# Fitting a nanobody to superoxide dismutase, swap by swap

Our target was superoxide dismutase, the enzyme that converts superoxide into oxygen and hydrogen peroxide.

Here is its sequence: MAETKLYVLEKLPYDLSALAPAISEQQLTLHYTKHHQAYVTGANAILEKLAKARRENTDLDMKATLKELSFHVGGYRLHALFWENLAPAGNGGGGEPQGALLKAINAEFGSSARFKKEFTQAALSTEGSGWAVLTYCMKTNRLLIMQIEKHNVNVIPGYRILMALDVWEHAYYLDYKNDRAKFIESFWTIVNWDEVNRRLVSHLKP

And here is the starting binder, a 114-residue nanobody: DVQLQESGGGLVQAGGSLRLSCAASGSTSGISIKGWWRQAPGKEREFVARIWSDGSADLADSVKGRFTISIDSAENTLALQMNRLKPEDTAVYYCFAYKGVYYWGQGTQVTVSS

Computed backbone of the complex, before any changes:
């Protein structure tokens, strides 16, 4: 029998202090080492539970099990994407979209400025715990902004996440308290547009 | 367009004080964040301080309690008051303004000698 394949918390692409002041060292430390790690641990516990049931040919409450798996795997993957599409302000972070990404943004939204306005509004208006994301689908050849609830609700099939912004209160409350708008304004100063473009290019077909 | 010009840099002994100013010209309405970054020789740029349009400010841990960022409303200029300077504060200091994109000044040298 194959060993159970488990998730591993990936290393951050930068030091814990590197995103300040947009995300403080304290905020990034807690968010990465506690919240993100907890999603990895929770996902792996469920994967082990599934593997055990398969070895022993026993039943699980699949509705409850898959609901929790979706939540934890979603949390794991969204946080990993989030860290990767950030970089230190003025050193890979901030600026404007370029290249294929800029062309796609212009085609879908009309301009980079219009895209940023719509994405900002989506992030501001996300109810409760959730994410604002930019996505792309090769089949439809278009970009969509989505509001993901929790980590796993309102995901559109076939649309791959290019850029994620965590707007759960745990993502910003230490630094910004209730002022989500300041967090979002600061997010734009640390977006790694090169990574967002690389994700898009990886999905394009000739 | 926004143009930024720093002034007030120079040589100062450790423990001394220096005040930097940043004048903004051009299309300055709608600037949401102003501030300072610095770059020491052979190092990456590092955040120093920022001030939001509502007057609230954030400072880097390395300068808290020593530096103060402010807006001179009479002159409409950004200022950075630097007290109890250390040799580690030696750098080129860049003023910035954010209005949908970043605008940077050309920088002013601050040198702190022992």
């Amino acid at each position: 029998m194959a060993e159970t394949k488990l998730y591993v918390l990936e290393k951050l692409p930068y030091d814990l202090s590197a995103l300040a002041p947009a995300i403080s060292e304290q905020q990034l430390t807690l968010h990465y080492t506690k919240h993100h790690q907890a999603y990895v641990t929770g996902a792996n516990a469920i994967l082990e539970k599934l593997a055990k049931a398969r070895r022993e040919n026993t039943d699980l409450d699949m509705k409850a099990t898959l609901k929790e798996l979706s939540f934890h795997v979603g949390g794991y993957r969204l946080h990993a994407l989030f860290w990767e599409n950030l970089a230190p302000a003025g050193n890979g972070g901030g600026g404007e979209p370029q290249g294929a990404l800029l062309k796609a943004i212009n085609a879908e939204f009309g301009s980079s400025a219009r895209f940023k306005k719509e994405f900002t509004q989506a992030a501001l208006s996300t109810e409760g715990s959730g994410w604002a994301v930019l996505t792309y689908c090769m089949k439809t050849n278009r970009l969509l902004i989505m509001q993901i609830e929790k980590h796993n609700v309102n995901v559109i099939p076939g649309y791959r996440i290019l850029m994620a912004l965590d707007v759960w209160e745990h993502a910003y409350y230490l630094d910004y308290k209730n002022d989500r708008a300041k967090f979002i304004e600061s997010f734009w100063t640390i977006v790694n547009w090169d990574e967002v473009n690389r994700r898009l290019v990886s999905h394009l077909k000739p | 367009d926004v143009q930024l010009q720093e002034s007030g840099g120079g040589l100062v002994q450790a423990g001394g004080s220096l005040r930097l100013s940043c004048a903004a010209s051009g299309s300055t309405s709608g600037i949401s964040i102003k501030g300072w970054w610095r770059q020491a020789p052979g190092k990456e740029r590092e955040f120093v301080a920022r001030i939001w349009s509502d007057g609230s400010a954030d400072l880097a841990d390395s300068v808290k309690g020593r530096f103060t960022i402010s807006i001179d409303s009479a002159e409409n200029t950004l200022a950075l008051q630097m007290n109890r300077l250390k040799p580690e504060d030696t750098a080129v200091y860049y003023c910035f303004a954010y209005k949908g994109v970043y605008y940077w000044g050309q920088g002013t040298q601050v040198t702190v000698s022992s």

The site combined helices and loops. The target's helices supplied K116, Y176, K182, E185, S186, W188 and T189, while its loops supplied A20 to A22, A89, G90, G93 to E96, and D179.

Numbering runs sequentially along each chain, not by an antibody scheme, and every swap was in the binder. Every structure and binding effect you will meet was computed, and however believable, none was measured.

## 1. G30S+Y102F

We began with G30S+Y102F, and predicted binding was reduced. In CDR1, G30 had made no lasting contact, while in CDR3, Y102 had rested against the target's T189. The variant could not be placed reliably, so I can't say whether stiffening one loop or removing a hydroxyl from the other was responsible. We kept the starting design.

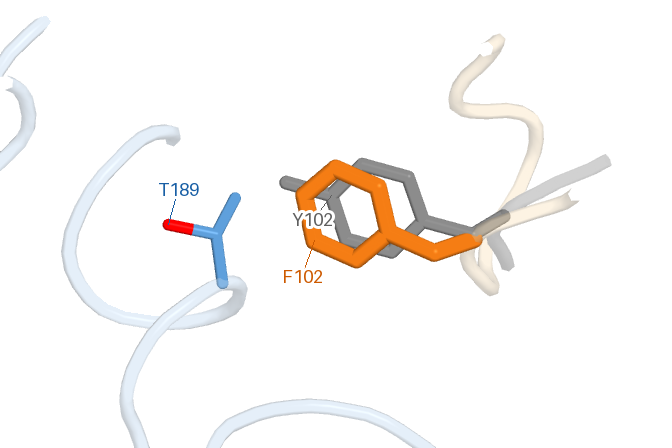
Y102F beside the target's T189, with the old side chain gray, the new one orange and target residues blue. Dashes in these pictures mark polar contacts in a single prediction; only those that persist from model to model count as bonds in the text.

## 2. S32Y+Y98F

With S32Y+Y98F, predicted binding was sharply reduced. S32, in CDR1, had hydrogen-bonded to the target's E185. Y98, in CDR3, had only grazed the target's K116, E185 and W188. No dependable pose emerged. A rigid ring may have fitted poorly where serine had been, but this pair alone could not separate the swaps.

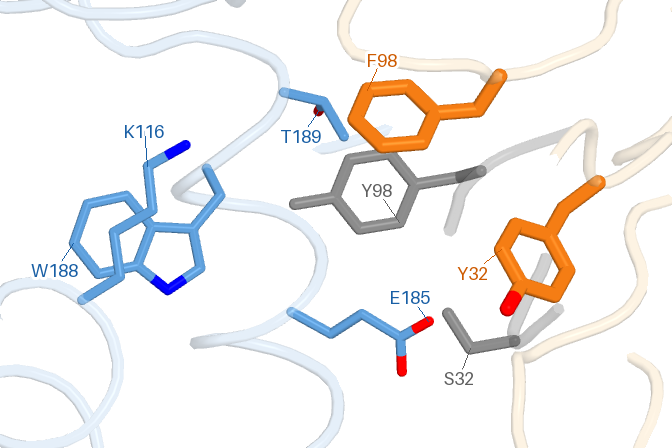
Y98F and S32Y with the target's K116, E185, W188 and T189.

## 3. S32E+Y98L

S32E+Y98L greatly reduced predicted binding, and the binding mode became uncertain. Think about the charges: glutamate replaced the hydrogen-bond donor facing the target's E185, inviting repulsion. Leucine also removed the ring from binder position 98. Either could have hurt, and neither was kept.

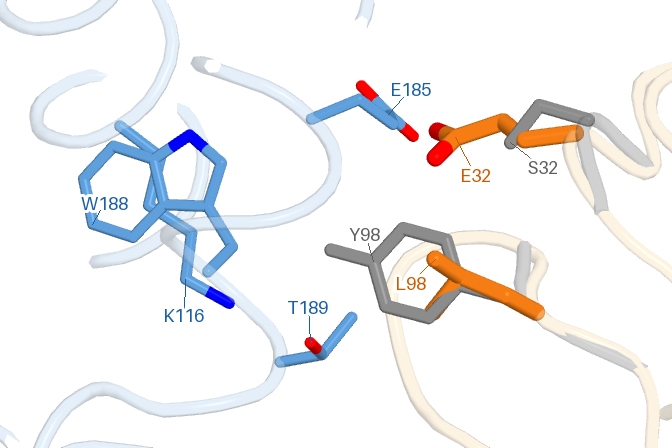
S32E and Y98L laid onto the earlier design's pose, near the target's K116, E185, W188 and T189.

## 4. W52D+V101D

Next came W52D+V101D, and predicted binding was heavily reduced. W52, in CDR2, had lain against the target's K182 and E185, and V101, in CDR3, against its E96. There was no trustworthy pose to inspect, but each swap put an acid beside a target glutamate and gave up nonpolar surface, which plausibly explained the loss.

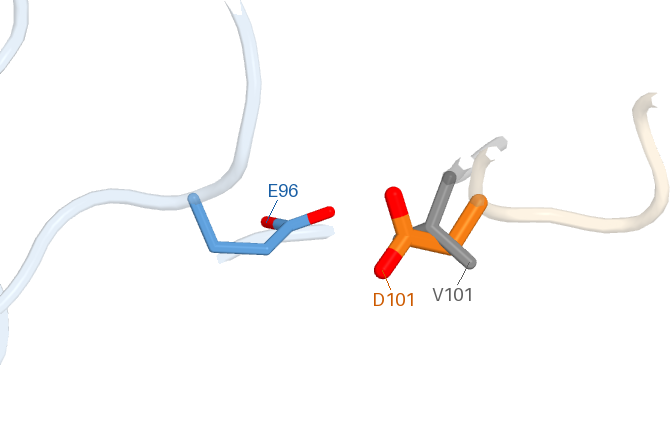
V101D laid onto the earlier design's pose, beside the target's E96.

## 5. R50L+V101K

R50L+V101K left predicted binding much reduced, with no settled pose. Consider what R50 had been doing in CDR2. It lay against the target's P21 and hydrogen-bonded to that residue's backbone, as well as to the target's Y176 and S186. Leucine's side chain cannot make such bonds. Since lysine at binder position 101 seemed a reasonable neighbor for the target's E96, I suspect the lost arginine, though it was not tested alone.

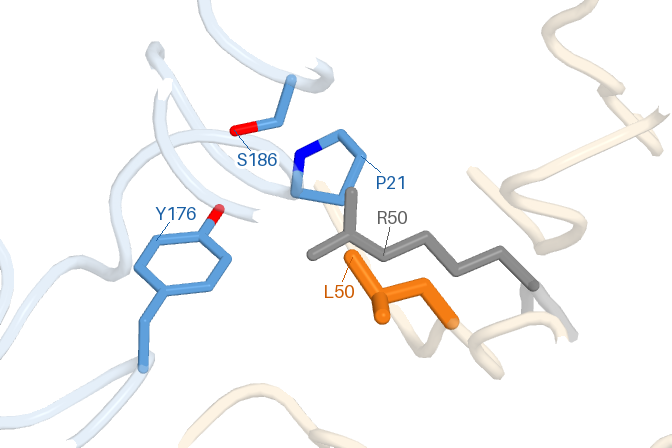
R50L with the target's P21, Y176 and S186.

## 6. I33L+R50N

For I33L+R50N, predicted binding was reduced by a wide margin, and the binder's placement was unresolved. I33, in CDR1, had leaned on the target's E185, and leucine changed its branching. Asparagine can hydrogen-bond, but was probably too short to reach all of R50's partners. The starting design remained the best design so far.

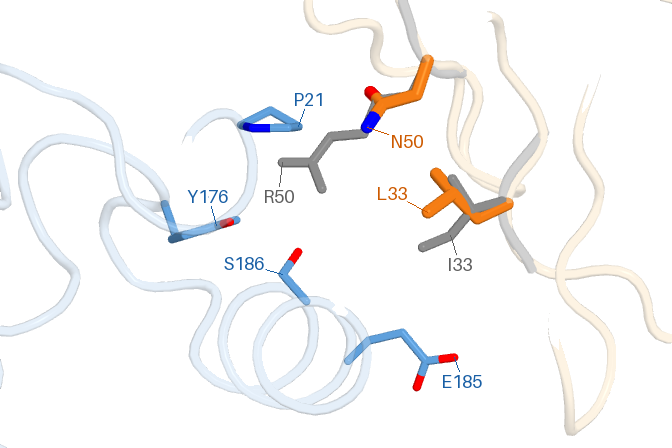
R50N and I33L laid onto the earlier design's pose, near the target's P21, Y176, E185 and S186.

## 7. Y98F

Y98F on its own improved predicted binding. Where the tyrosine had made only glancing contact, phenylalanine settled against the target's W188 and T189. Removing the hydroxyl presumably let the ring sit closer without burying a polar group. This result also pointed to S32Y as the likely problem in trial 2. Y98F was carried forward.

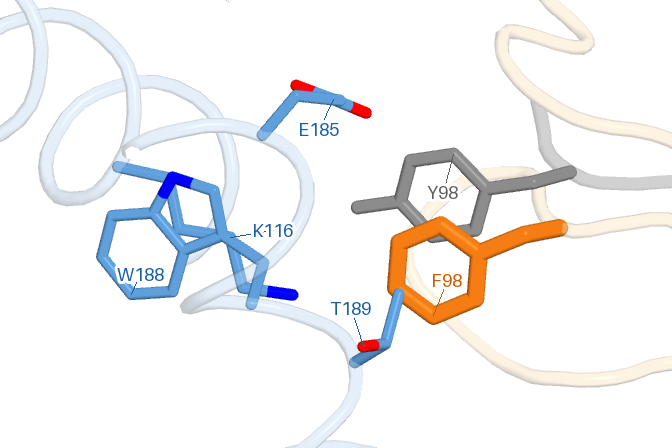
Y98F among the target's K116, E185, W188 and T189.

## 8. W52F+G100N

Adding W52F+G100N reduced predicted binding. The smaller F52 still lay against the target's K182 and E185, and also met its Y176. In CDR3, G100 had hydrogen-bonded through its backbone to the target's K116. N100 instead formed a backbone-to-backbone bond with the target's G95, and both touched and hydrogen-bonded to its E96.

The neighbors shifted too. At the target's E185, the binder's S53 gained backbone and side-chain hydrogen bonds while S32 lost its bond. The binder's V101 let go of the target's E96, and the binder's D54 came close to another acid, the target's D179. Apparently the costs outweighed the gains, and the pair was dropped.

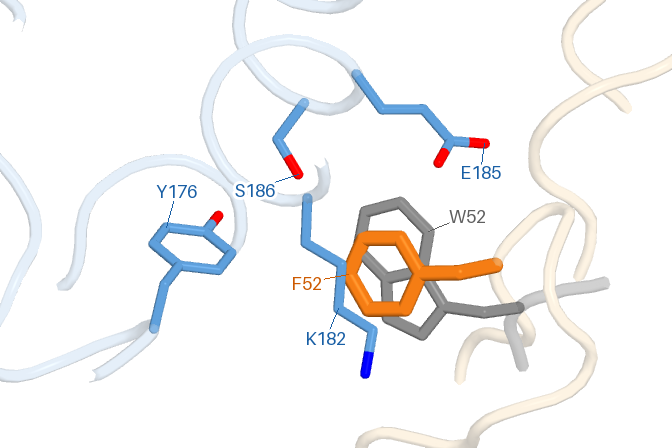
W52F with the target's Y176, K182, E185 and S186.

## 9. S32A

Predicted binding was reduced when S32A was tried. Alanine still touched the target's E185 but lacked the hydroxyl that had bonded to it. Because this was a lone swap, it suggested that the hydrogen bond was useful in this design. Serine stayed.

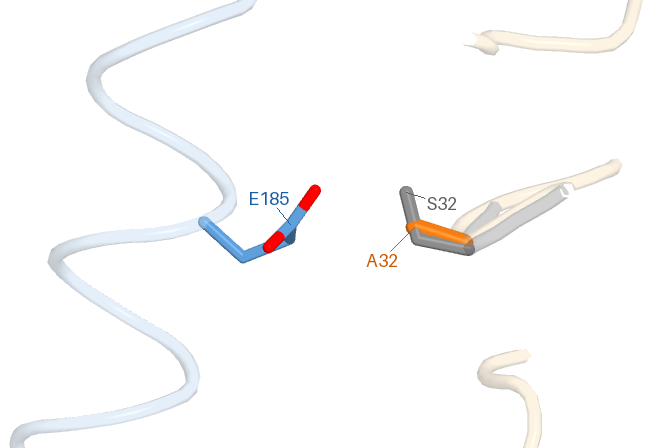
S32A next to the target's E185.

## 10. G100N

G100N alone reduced predicted binding. The backbone hydrogen bond to the target's K116 gave way to one from the asparagine, and the binder's W52 picked up contact with the target's Y176. Those contacts offered no clear reason for the decline, and we kept glycine.

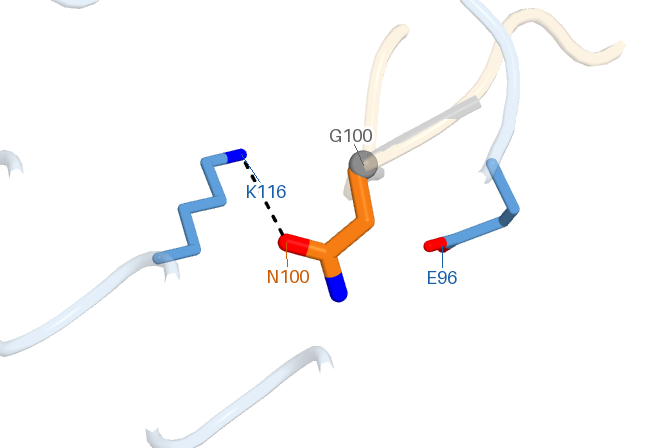
G100N near the target's E96 and K116.

## 11. W52P+Y102Q

After W52P+Y102Q, predicted binding was severely reduced and no convincing pose remained. Both swaps removed a ring that had been in use: W52 against the target's K182 and E185, and Y102 against its A89 and T189. Proline may also have distorted CDR2, while glutamine offered little flat, nonpolar surface. We could not apportion the damage.

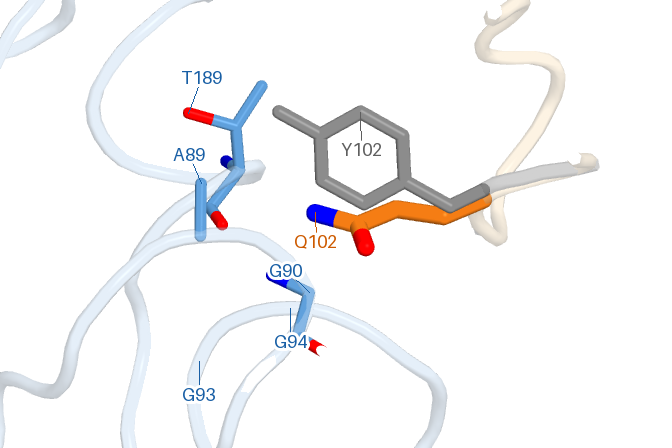
Y102Q laid onto the earlier design's pose, near the target's A89, G90, G93, G94 and T189.

## 12. V101R+Y102F

With V101R+Y102F, predicted binding was improved. V101 had touched the target's G95 and E96, and R101 lay against E96. Its positive charge may have suited that acid, although no salt bridge appeared. F102 kept the tyrosine's contacts with the target's A89 and T189 and added its G90 and G94. Glycines leave backbone exposed, a plausible resting place for a flat ring.

Neither swap was isolated, and Y102F had been part of the unsuccessful pair in trial 1, so the credit stayed shared. Both joined Y98F in the best design so far.

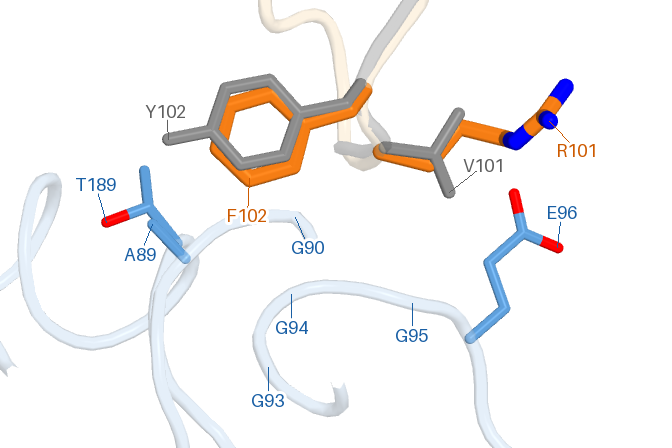
Y102F and V101R along the target's A89, G90, G93, G94, G95, E96 and T189.

## 13. S32K

S32K left predicted binding essentially unchanged. Lysine kept contact with the target's E185 and replaced serine's hydrogen bond with a salt bridge. Why no gain? Perhaps the attraction only repaid the cost of ordering a flexible chain and stripping away its water. Evidently a long side chain could fit here, but serine was retained.

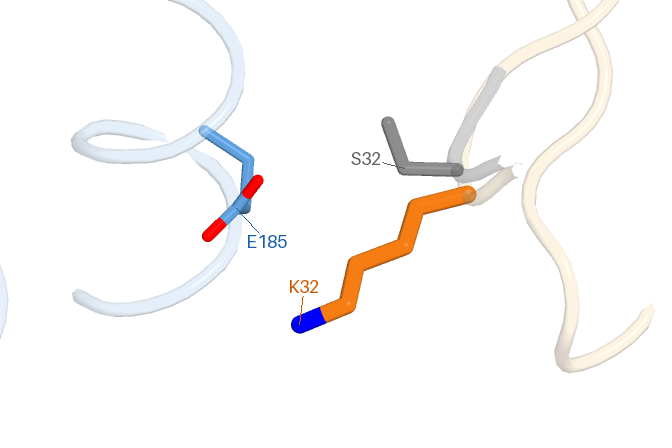
S32K facing the target's E185.

## 14. W52F+G100N

W52F+G100N was tried on the design carrying R101 and F102, and predicted binding was improved. F52 preserved the contacts with the target's K182 and E185. N100 pressed against the target's E96 and hydrogen-bonded to it. As in trial 8, the binder's S53 took over from S32 in bonding to the target's E185, and D54 approached the target's D179. The binder's framework residue W37 lost contact with the target's A89.

So why did the same pair fare differently? By now G100 only brushed the target's G94, G95, E96 and K116, so it had no hydrogen bond to give up. Also, R101 stayed against the target's E96, where V101 had slipped away. My inference is that the altered CDR3 made the exchange cheaper. Both swaps were carried forward.

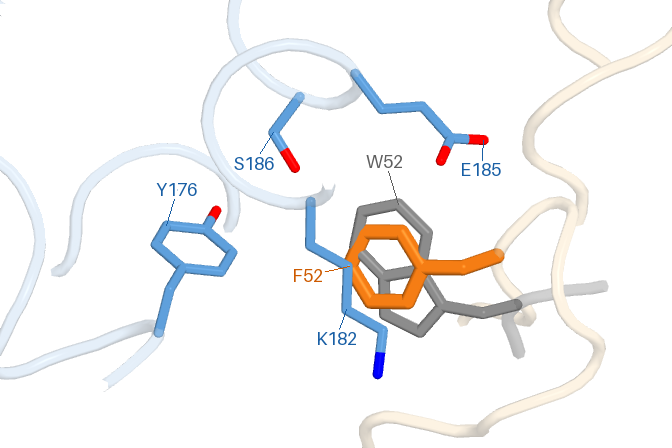
W52F among the target's Y176, K182, E185 and S186.

## 15. S56D+F98R

S56D+F98R strongly reduced predicted binding, leaving the pose in doubt. S56, in CDR2, had hydrogen-bonded to the target's K182, which an aspartate might also have suited, though it added negative charge near the binder's D54. F98 had nestled against the target's G94, W188 and T189. Putting a charge into that largely nonpolar spot seemed the likelier cause, but was not isolated.

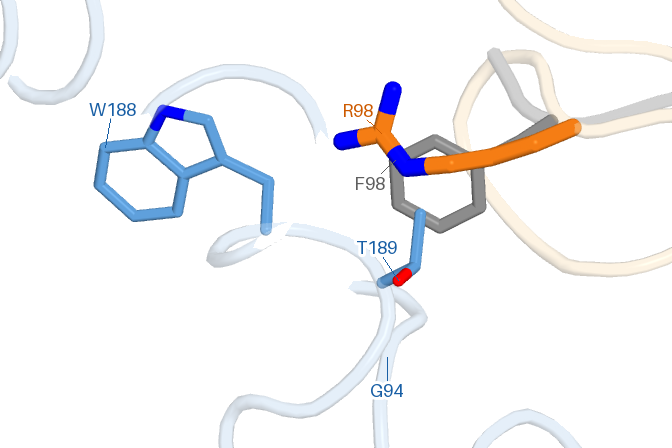
F98R with the target's G94, W188 and T189.

## 16. R50N+F98T

Under R50N+F98T, predicted binding was drastically reduced, and no credible pose was found. Asparagine probably could not bridge the target's P21, Y176 and S186 as arginine had. Threonine offered far less surface than phenylalanine to the target's G94, W188 and T189. Either loss might have been enough, and neither swap was kept.

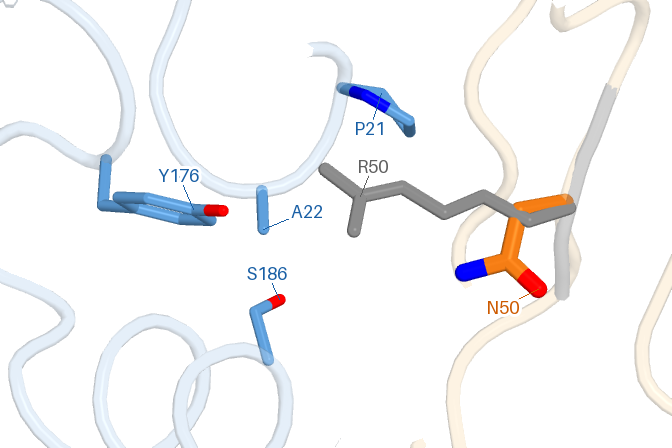
R50N laid onto the earlier design's pose, near the target's P21, A22, Y176 and S186.

## What this target wants from a binder

The best design overall came from trial 14 and carried W52F+Y98F+G100N+V101R+Y102F. Its predicted binding was greatly improved over the start, and its interface was modelled with confidence.

Here is its sequence: DVQLQESGGGLVQAGGSLRLSCAASGSTSGISIKGWWRQAPGKEREFVARIFSDGSADLADSVKGRFTISIDSAENTLALQMNRLKPEDTAVYYCFAFKNRFYWGQGTQVTVSS

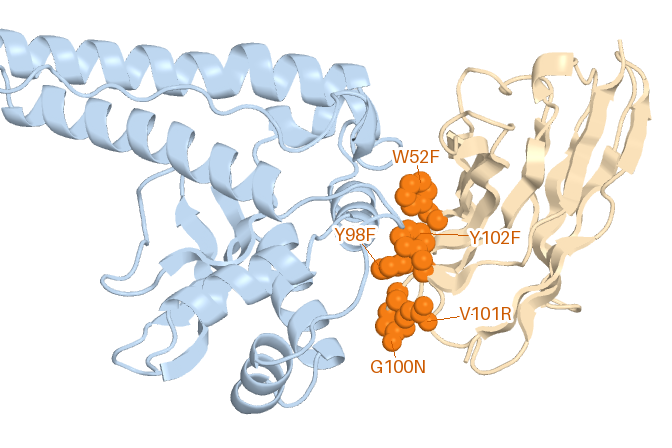
The whole final complex, with the target pale blue, the binder pale orange and the side chains that differ from the start as orange spheres.

So what did the predictions favor? In CDR2, they favored keeping R50, whose long, hydrogen-bonding side chain linked the target's P21, Y176 and S186, while the framework's W37 and F47 also rested on P21. They favored a ring at binder position 52, against the target's K182 and E185. The binder's D54 and S56 supplied a salt bridge and a hydrogen bond to K182. The target's E185 suited hydrogen-bond donors at binder positions 32 and 53, with I33 alongside.

In CDR3, they favored phenylalanine at 98 against the target's W188 and T189, the only gain traced to a single swap. F102 on the target's A89, G90 and T189 came with R101 beside its E96. N100 was favored only together with F52, and only once that pair was present.

The predictions argued against acids facing the target's E185 or E96, against alanine or tyrosine at binder position 32, and against giving up R50 or the rings at 52, 98 and 102. Most of those warnings came from paired swaps, so hold them loosely, and judge each swap alongside its neighbors.